Designing a minibinder against a Rho termination factor N-terminal domain-containing protein

An arginine on an exposed β-strand is the landmark of this site, offering a binder a charged tip, a long aliphatic stem and an open stretch of backbone. It belongs to the Rho termination factor N-terminal domain-containing protein of Firmicutes bacterium CAG:124. Nothing here has been assayed: the structures and all effects on binding are a model's predictions.

The target sequence, which may be one domain of the protein, is: MAVEYKPGMTKPELLELAVVNGIDVDDSMTKAKIIAAIDAHNAQEAAESGGEGNNTTPDENAEQSGAEGEEDVPDGYDLFVYAGPTLPRGRLKENAVFRGTFEDVKAYLADVLEVYPQVARLIVPVNRLAAFSVKVKTPGNLAHKYYSDIVSTMRGNREV

The starting binder, 64 residues long, is: NSFAPLNRFLRELQRIFDKLPKIGKVLVLNFDFDEIEKMSDKELDEYLEEVREEVIKEYEKAKQ

The predicted pose of the binder on its target:
Amino acid sequence: MAVEYKPGMTKPELLELAVVNGIDVDDSMTKAKIIAAIDAHNAQEAAESGGEGNNTTPDENAEQSGAEGEEDVPDGYDLFVYAGPTLPRGRLKENAVFRGTFEDVKAYLADVLEVYPQVARLIVPVNRLAAFSVKVKTPGNLAHKYYSDIVSTMRGNREV
Amino acid sequence: NSFAPLNRFLRELQRIFDKLPKIGKVLVLNFDFDEIEKMSDKELDEYLEEVREEVIKEYEKAKQ
Repeated sequence: MAVEYKPGMTKPELLELAVVNGIDVDDSMTKAKIIAAIDAHNAQEAAESGGEGNNTTPDENAEQSGAEGEEDVPDGYDLFVYAGPTLPRGRLKENAVFRGTFEDVKAYLADVLEVYPQVARLIVPVNRLAAFSVKVKTPGNLAHKYYSDIVSTMRGNREV
Repeated sequence: NSFAPLNRFLRELQRIFDKLPKIGKVLVLNFDFDEIEKMSDKELDEYLEEVREEVIKEYEKAKQ
């Protein structure tokens, strides 16, 4: 059975969904790993029902990929974009682009994160930015809430 | 207007950075996405060359 999940689902919701559908996940896995497991399951179901054989298996070389892991093993090096509002005093500008690991980006922004912890929630890999920006603009999404919380904090700081 | 110019810009920007060696520092650049979305293919081609030069300059500064 193909498992349908929603982008806004929380980690516990994704865990429960995956477990109910017999996908091997647990609560020690990150949300991203759980989503990847669901996607692999769905690809297997599509191949079985459609008769389409994928030219590679999803776990093709998880066991053997330790050596090639240098390009796959994330040092987490990527391009990230800040999808939040420009902060006062030039501390962080909207659409700022970062190259590095997410941990390095957080360390670079340590002073900013002390005042605006939600900023970390609005920094996303560039390949996810288009979808994430829609969420930022759409009430009901956590991304929209984090954006709004930052705006409120900026107003409070100016008044104080 | 079309999101194709911005999507292409971000893809090409990632390709530029993928060709640069990793360093132990974060690089930060700022772009005007609204202006990029207005660009024709030819304007974007010219802009990407300027961006490539700027990325390399920032990369070299970060190595120091």

The arginine is the target's R99. Binder residues L27 and L29 pair their backbones with R99 and V97, extending the target's sheet, while V26 and V28 rest against its F98 and Y108. The binder's first helix covers L79 and V126, the following loop reaches Y77, and F33, in the second helix, meets V81 and N95. Throughout, residues numbered up to 64 are the binder's and higher numbers are the target's. A script chooses the substitutions, and each variant is compared with the running best, initially the starting design.

The first variant, L10→M, L20→M, V28→D and F31→M, comes out far behind in the prediction. No reliable pose emerges, so only the old contacts can guide an explanation. The methionines keep their positions hydrophobic, whereas aspartate puts a charge where V28 lay against the target's F98 and Y108. The cost of burying that charge is the likeliest cause.

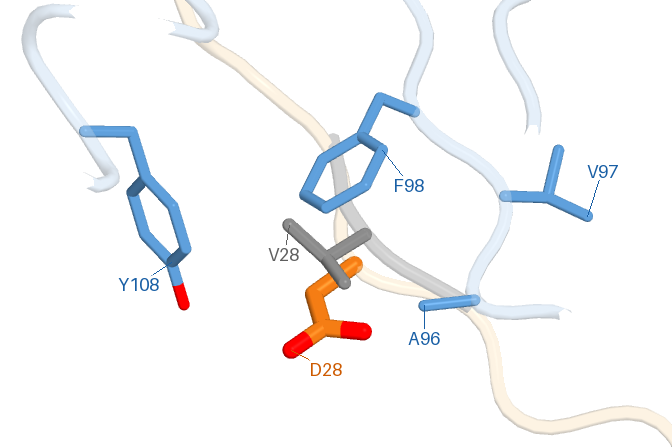
V28→D laid onto the earlier pose near F98 and Y108, with the old side chain gray, the new one orange and target residues blue. The close-ups each come from a single predicted structure, whose polar contacts are dashed; the text follows the consensus of the predictions, so the two can differ.

With L10→A, K25→E, L29→F and F33→H, predicted affinity falls steeply. The binder shifts, A10 still meets V126, and F29 keeps its strand pairing. The more polar H33, however, leaves V81 and only grazes N95, S133 and K137. New contacts from binder F3 and L6 apparently cannot compensate.

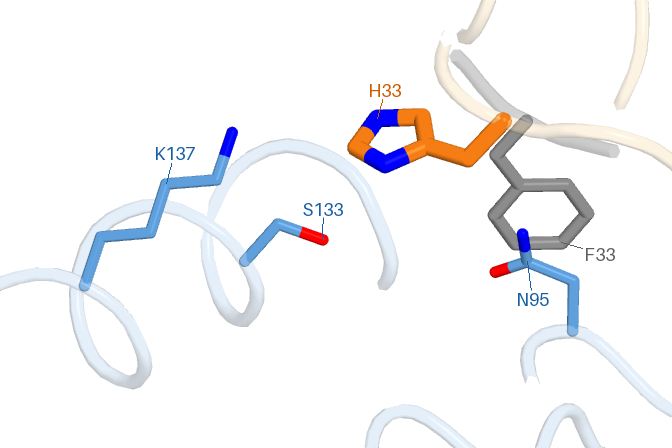
F33→H near target N95, S133 and K137, with the old binder laid onto the new pose.

L27→I with L29→F leaves predicted affinity about level. Both strand residues keep their backbone hydrogen bonds, although I27 no longer leans on R99 and the loop loses its Y77 contacts. The strand seems to accept these hydrophobic exchanges, making L29→F an unlikely sole cause of the previous loss. The starting design is retained.

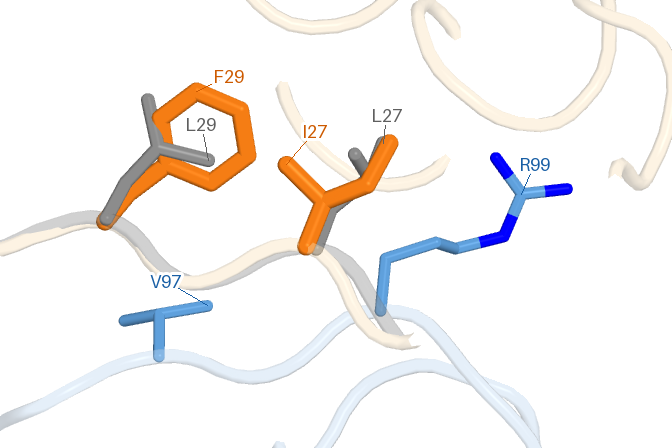
L27→I and L29→F beside target V97 and R99.

The pair V26→I and F33→L is inferior by the score. Isoleucine adds contacts with the target's D104 and V105, but leucine keeps only N95, losing V81. The pose moves, and the loop's hydrogen bonds to R99 and Y77 break. Leucine is hydrophobic too, so the size or flatness of the ring at 33 may matter.

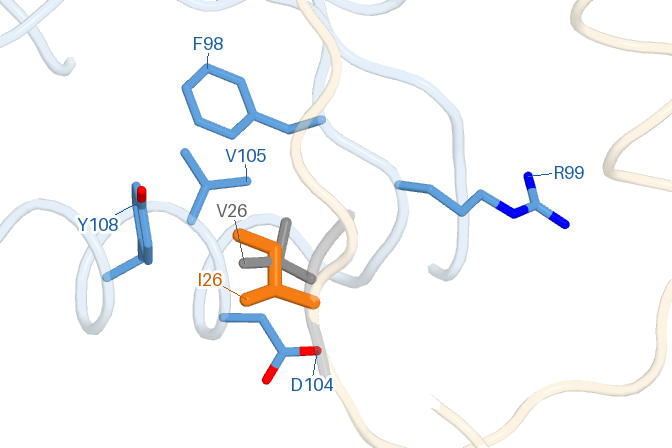
V26→I among target F98, D104, V105 and Y108.

Combining L27→V, N30→T, F31→W and F33→A is predicted to diminish binding greatly. W31 still covers V97 and T30 makes only glancing contacts, while V27 loses its side-chain contact with R99 and A33 cannot reach V81. The pose again shifts and sheds the same loop hydrogen bonds. Removal of the ring at 33 is a plausible cause among the four.

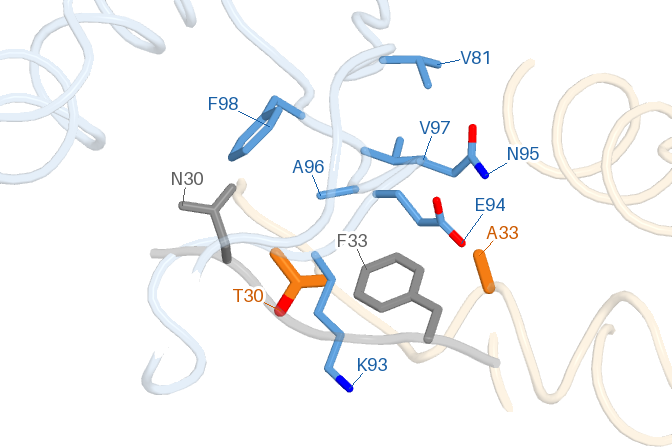
F33→A and N30→T near target V81, N95 and A96.

K22→R with I23→L comes out ahead in the prediction. R22 lies against the target's P74 as well as Y77, and L23 preserves the backbone hydrogen bond to Y77. Elsewhere, binder D18 gains a salt bridge with R99 and Q14 reaches V126, while L20 and L27 each lose a contact with R99. Arginine's broad, flat tip may suit this loop better than lysine's. Both substitutions enter the running best.

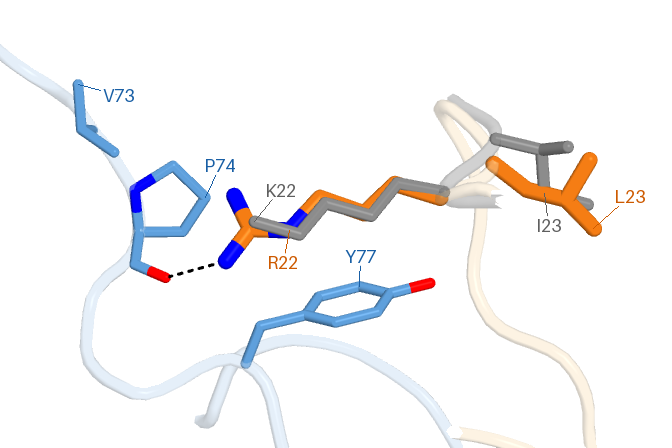
K22→R and I23→L beside target P74 and Y77, with the old binder laid onto the new pose.

Predicted affinity falls with N7→S and L27→Q. S7 gives up a faint contact with A130, and Q27 maintains the strand pairing. In a shifted pose, L20 and P21 gain backbone hydrogen bonds to R99 as the D18 salt bridge disappears. Position 27 may prefer a nonpolar side chain, but the contacts give no clear explanation.

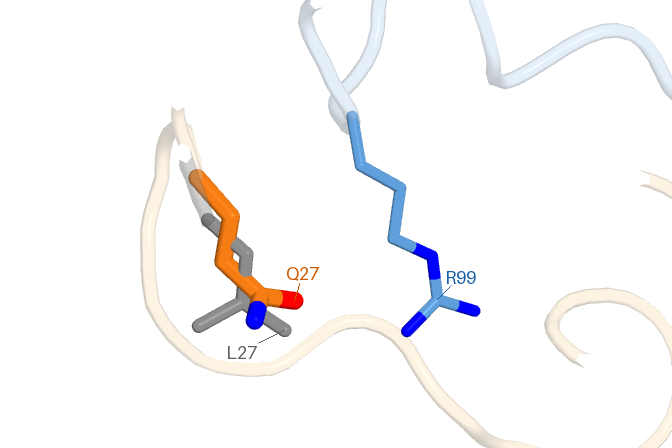
L27→Q beside target R99, with the old binder laid onto the new pose.

The variant carrying L13→R and R15→Q is far inferior by the score. Position 15 has no lasting target contact with either residue. At 13, arginine abandons L79 for V97, and binder F33 loses V81. A charged group probably fits poorly among these nonpolar target side chains.

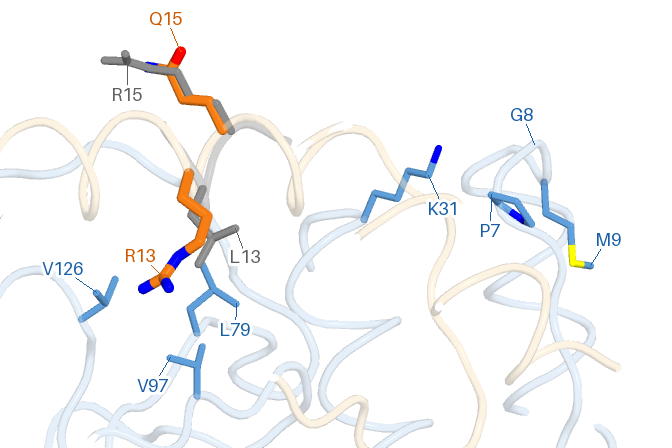
L13→R and R15→Q, with target L79, V97 and V126.

N1→S with F17→V is predicted to boost binding. Residue 1 stays clear of the target, and valine preserves the phenylalanine's contacts with L79 and R99. L20 and P21 now form backbone hydrogen bonds to R99, and R22 makes a salt bridge with D75, though the D18 bridge and the Q14 contact with V126 go. The smaller side chain may let the loop settle around R99. This variant becomes the running best.

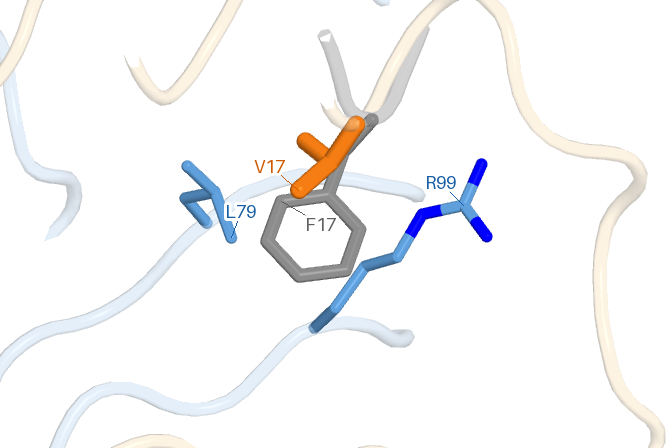
F17→V beside target L79 and R99.

A large fall in predicted affinity follows L10→W, Q14→N, L20→Q and R22→F. W10 touches more of the target, spanning V81, V97, V126 and L129. Yet the shorter N14 loses the hydrogen bond to D78, F22 cannot form a salt bridge with D75, and the backbone bonds from positions 17, 20, 21 and 23 vanish. Added hydrophobic contact seems a poor exchange for this polar network.

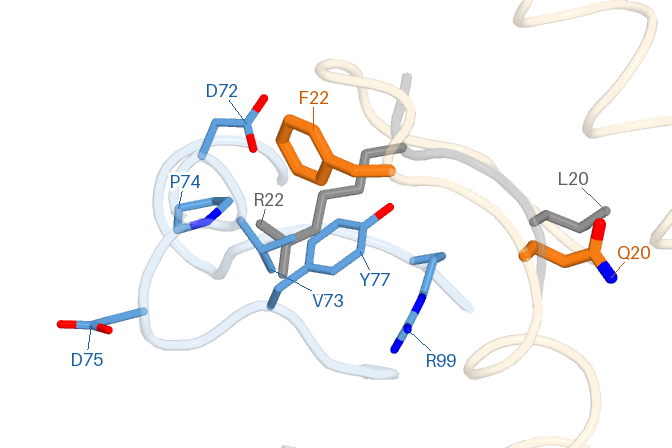
R22→F and L20→Q near target P74, D75, Y77 and R99.

Next, N7→P, L13→I, R22→I and L23→E together finish far behind in the prediction. I13 keeps L79 and I22 keeps Y77, but the D75 salt bridge is gone and E23 disengages from the target. Glutamate may be unwelcome near an acidic target loop, and proline at 7 could also distort the binder's first helix.

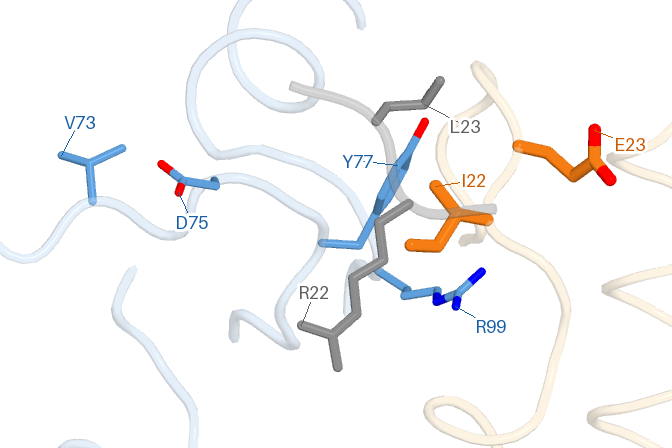
R22→I and L23→E near target D75, Y77 and R99.

Q14→K, V28→Y, L29→W and Y59→D are predicted to diminish binding sharply. K14 forms a salt bridge with D78 and W29 lies across V97 and R99, but Y28 trades Y108 for A96, and D59, in the third helix, loses a faint contact with R99. L23 also releases Y77. Two bulky rings may crowd the strand, and the new salt bridge does not rescue the variant.

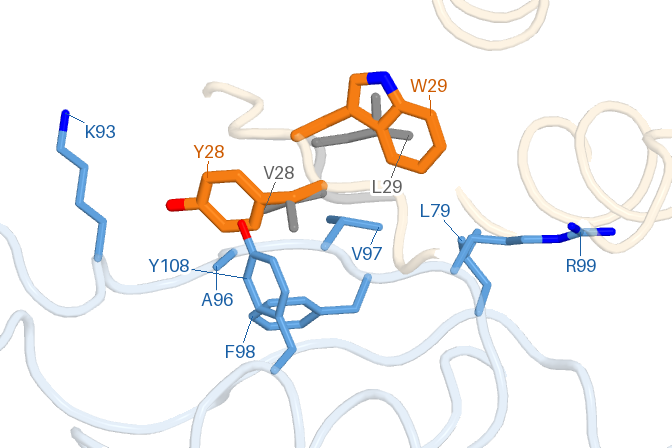
V28→Y and L29→W near target A96, V97, F98, R99 and Y108.

With S2→N and V17→L, the score is essentially unchanged, and the running best stands. Residue 2 remains off the target, while L17 still meets L79 and R99. Backbone hydrogen bonds to R99 from positions 17, 20 and 21 disappear as the D18 salt bridge returns, suggesting that R99 can be satisfied in more than one way.

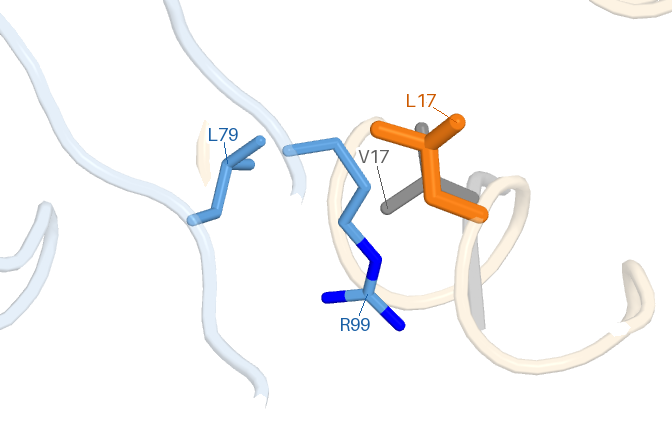
V17→L beside target L79 and R99.

S2→N with E35→K comes out even in the prediction and is not carried forward. Neither position holds the target before or after, which fits the indifference to a charge reversal at 35.

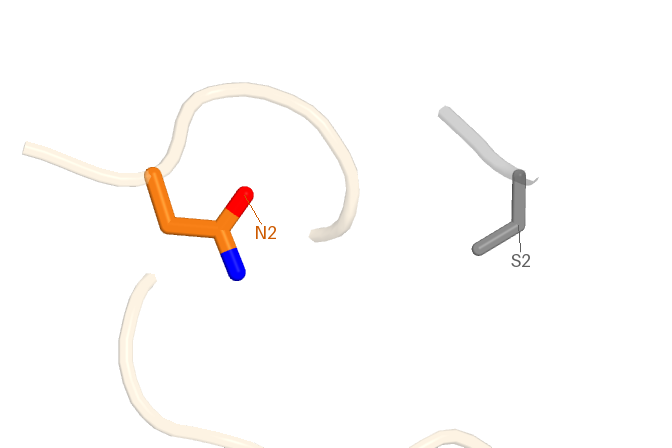
S2→N, with the old binder laid onto the new pose and no target residue close enough to draw.

The combination A4→Y, V26→P, N30→Q and E35→K is superior by the score. Y4 and K35 make no lasting target contact. P26 exchanges F98 for D104 and V105 while keeping Y108, and its ring may stiffen the approach to the binder's strand. Where N30 only brushed K93 and A96, the longer Q30 rests against both and hydrogen-bonds to the backbone of E94. These two are the likely contributors, though neither is tested alone. All four join the running best.

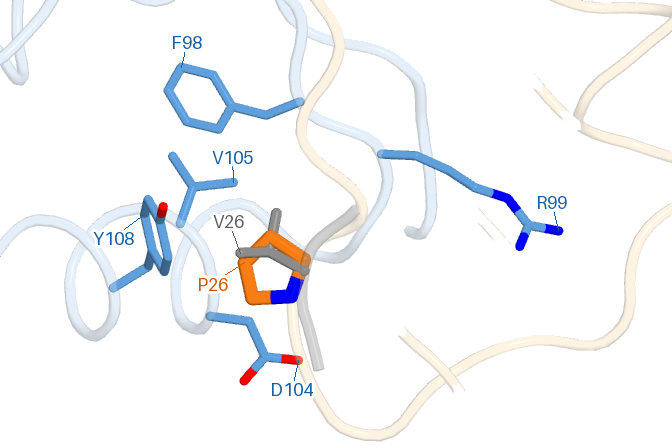
V26→P among target F98, D104, V105 and Y108.

Predicted affinity drops far with L6→E and V17→F. The restored phenylalanine makes the same contacts as valine, but the pose shifts, Q14 leaves L79, and L20 and P21 lose their bonds to R99 as D18 regains its bridge. Since leucine at 17 shed those bonds without penalty, their loss is an incomplete explanation. The ring may be too bulky, or E6, though off the target, may unsettle the helix.

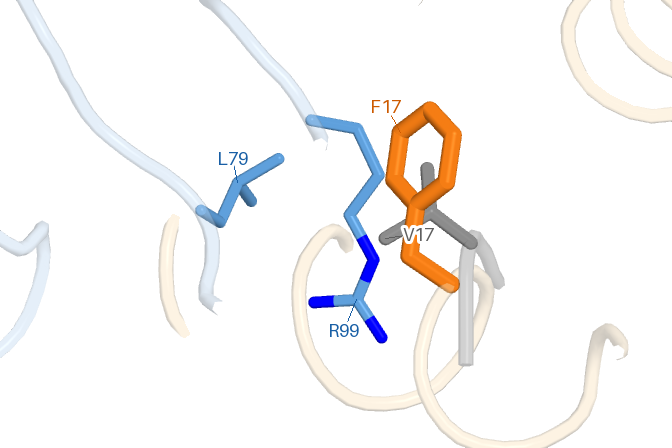
V17→F beside target L79 and R99.

Q14→N with L29→K lands far behind in the prediction. Asparagine, one methylene shorter, still touches L79 but loses the hydrogen bond to D78. K29 keeps its backbone pairing with V97, yet brings a positive charge to a hydrophobic position not far from R99, which L27 no longer leans against. Either substitution could be responsible.

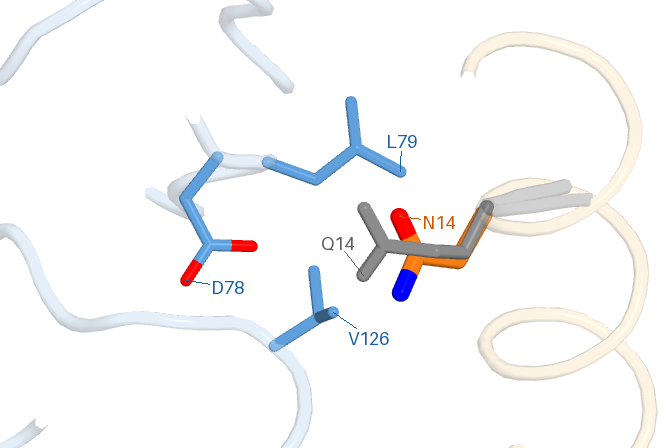
Q14→N near target D78, L79 and V126.

The set L23→Q, L27→F, Q30→R and F33→Y proves much inferior by the score. The model cannot place this binder reliably, so its new contacts are unknown. The old residues all engaged the target, at Y77, R99, E94 and V81 among others. Tyrosine's hydroxyl might suit the nonpolar surface around V81 poorly, but the cause cannot be singled out.

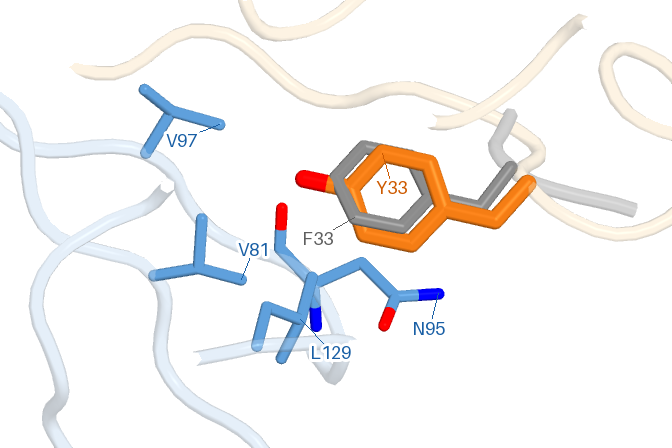
F33→Y laid onto the earlier pose near target V81, N95, V97 and L129.

L23→R with F33→R is predicted to diminish binding severely. R23 preserves the backbone bond to Y77. R33 keeps N95 and finds a hydrogen bond to S133 but gives up V81 and V97, while P26 loses V105. One polar contact apparently cannot replace the phenyl ring's hydrophobic fit.

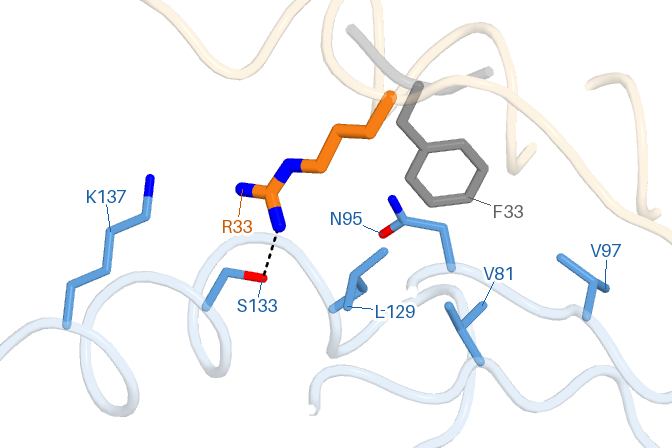
F33→R near target V81, N95, V97 and S133.

The best design overall is the variant that introduced A4→Y, V26→P, N30→Q and E35→K, and it also inherits K22→R, I23→L, N1→S and F17→V. It comes out far ahead of the start in the prediction, with a confidently modelled interface, although binder D34 sits near the like-charged E94.

Its sequence is: SSFYPLNRFLRELQRIVDKLPRLGKPLVLQFDFDKIEKMSDKELDEYLEEVREEVIKEYEKAKQ

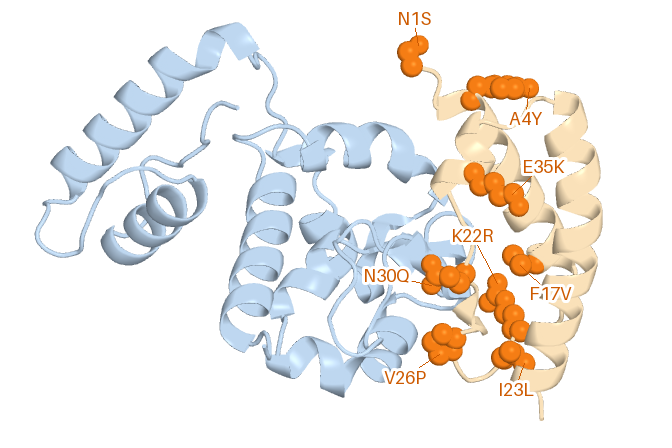
The final complex, with the target pale blue, the binder pale orange and side chains that differ from the start as orange spheres.

The predictions favor a binder that pairs a short strand with the target's V97 and R99 and surrounds that pairing with well-fitted nonpolar side chains. These are hydrophobic residues at binder positions 27 and 29, a compact valine at 28 against F98 and Y108, and leucines at 10 and 13 over V126 and L79. Phenylalanines at 31 and 33 cover V97 and V81, and every variant replacing F33 falls behind, though always with other substitutions present. Position 17 appears to suit valine or leucine better than a ring, and proline serves at 26 against the target's helix.

Around the rim, the predictions favor polar side chains with enough reach: glutamine at 14 for D78, arginine at 22 for D75 and Y77, and glutamine at 30 for the backbone of E94, with leucine at 23 lending its backbone to Y77. They disfavor designs with a charge at 13, 23, 28, 29 or 33, a shortened side chain at 14, or added bulk at 28. Because the substitutions come in groups, these preferences remain inferences, and extra contacts alone do not assure a rise in predicted affinity.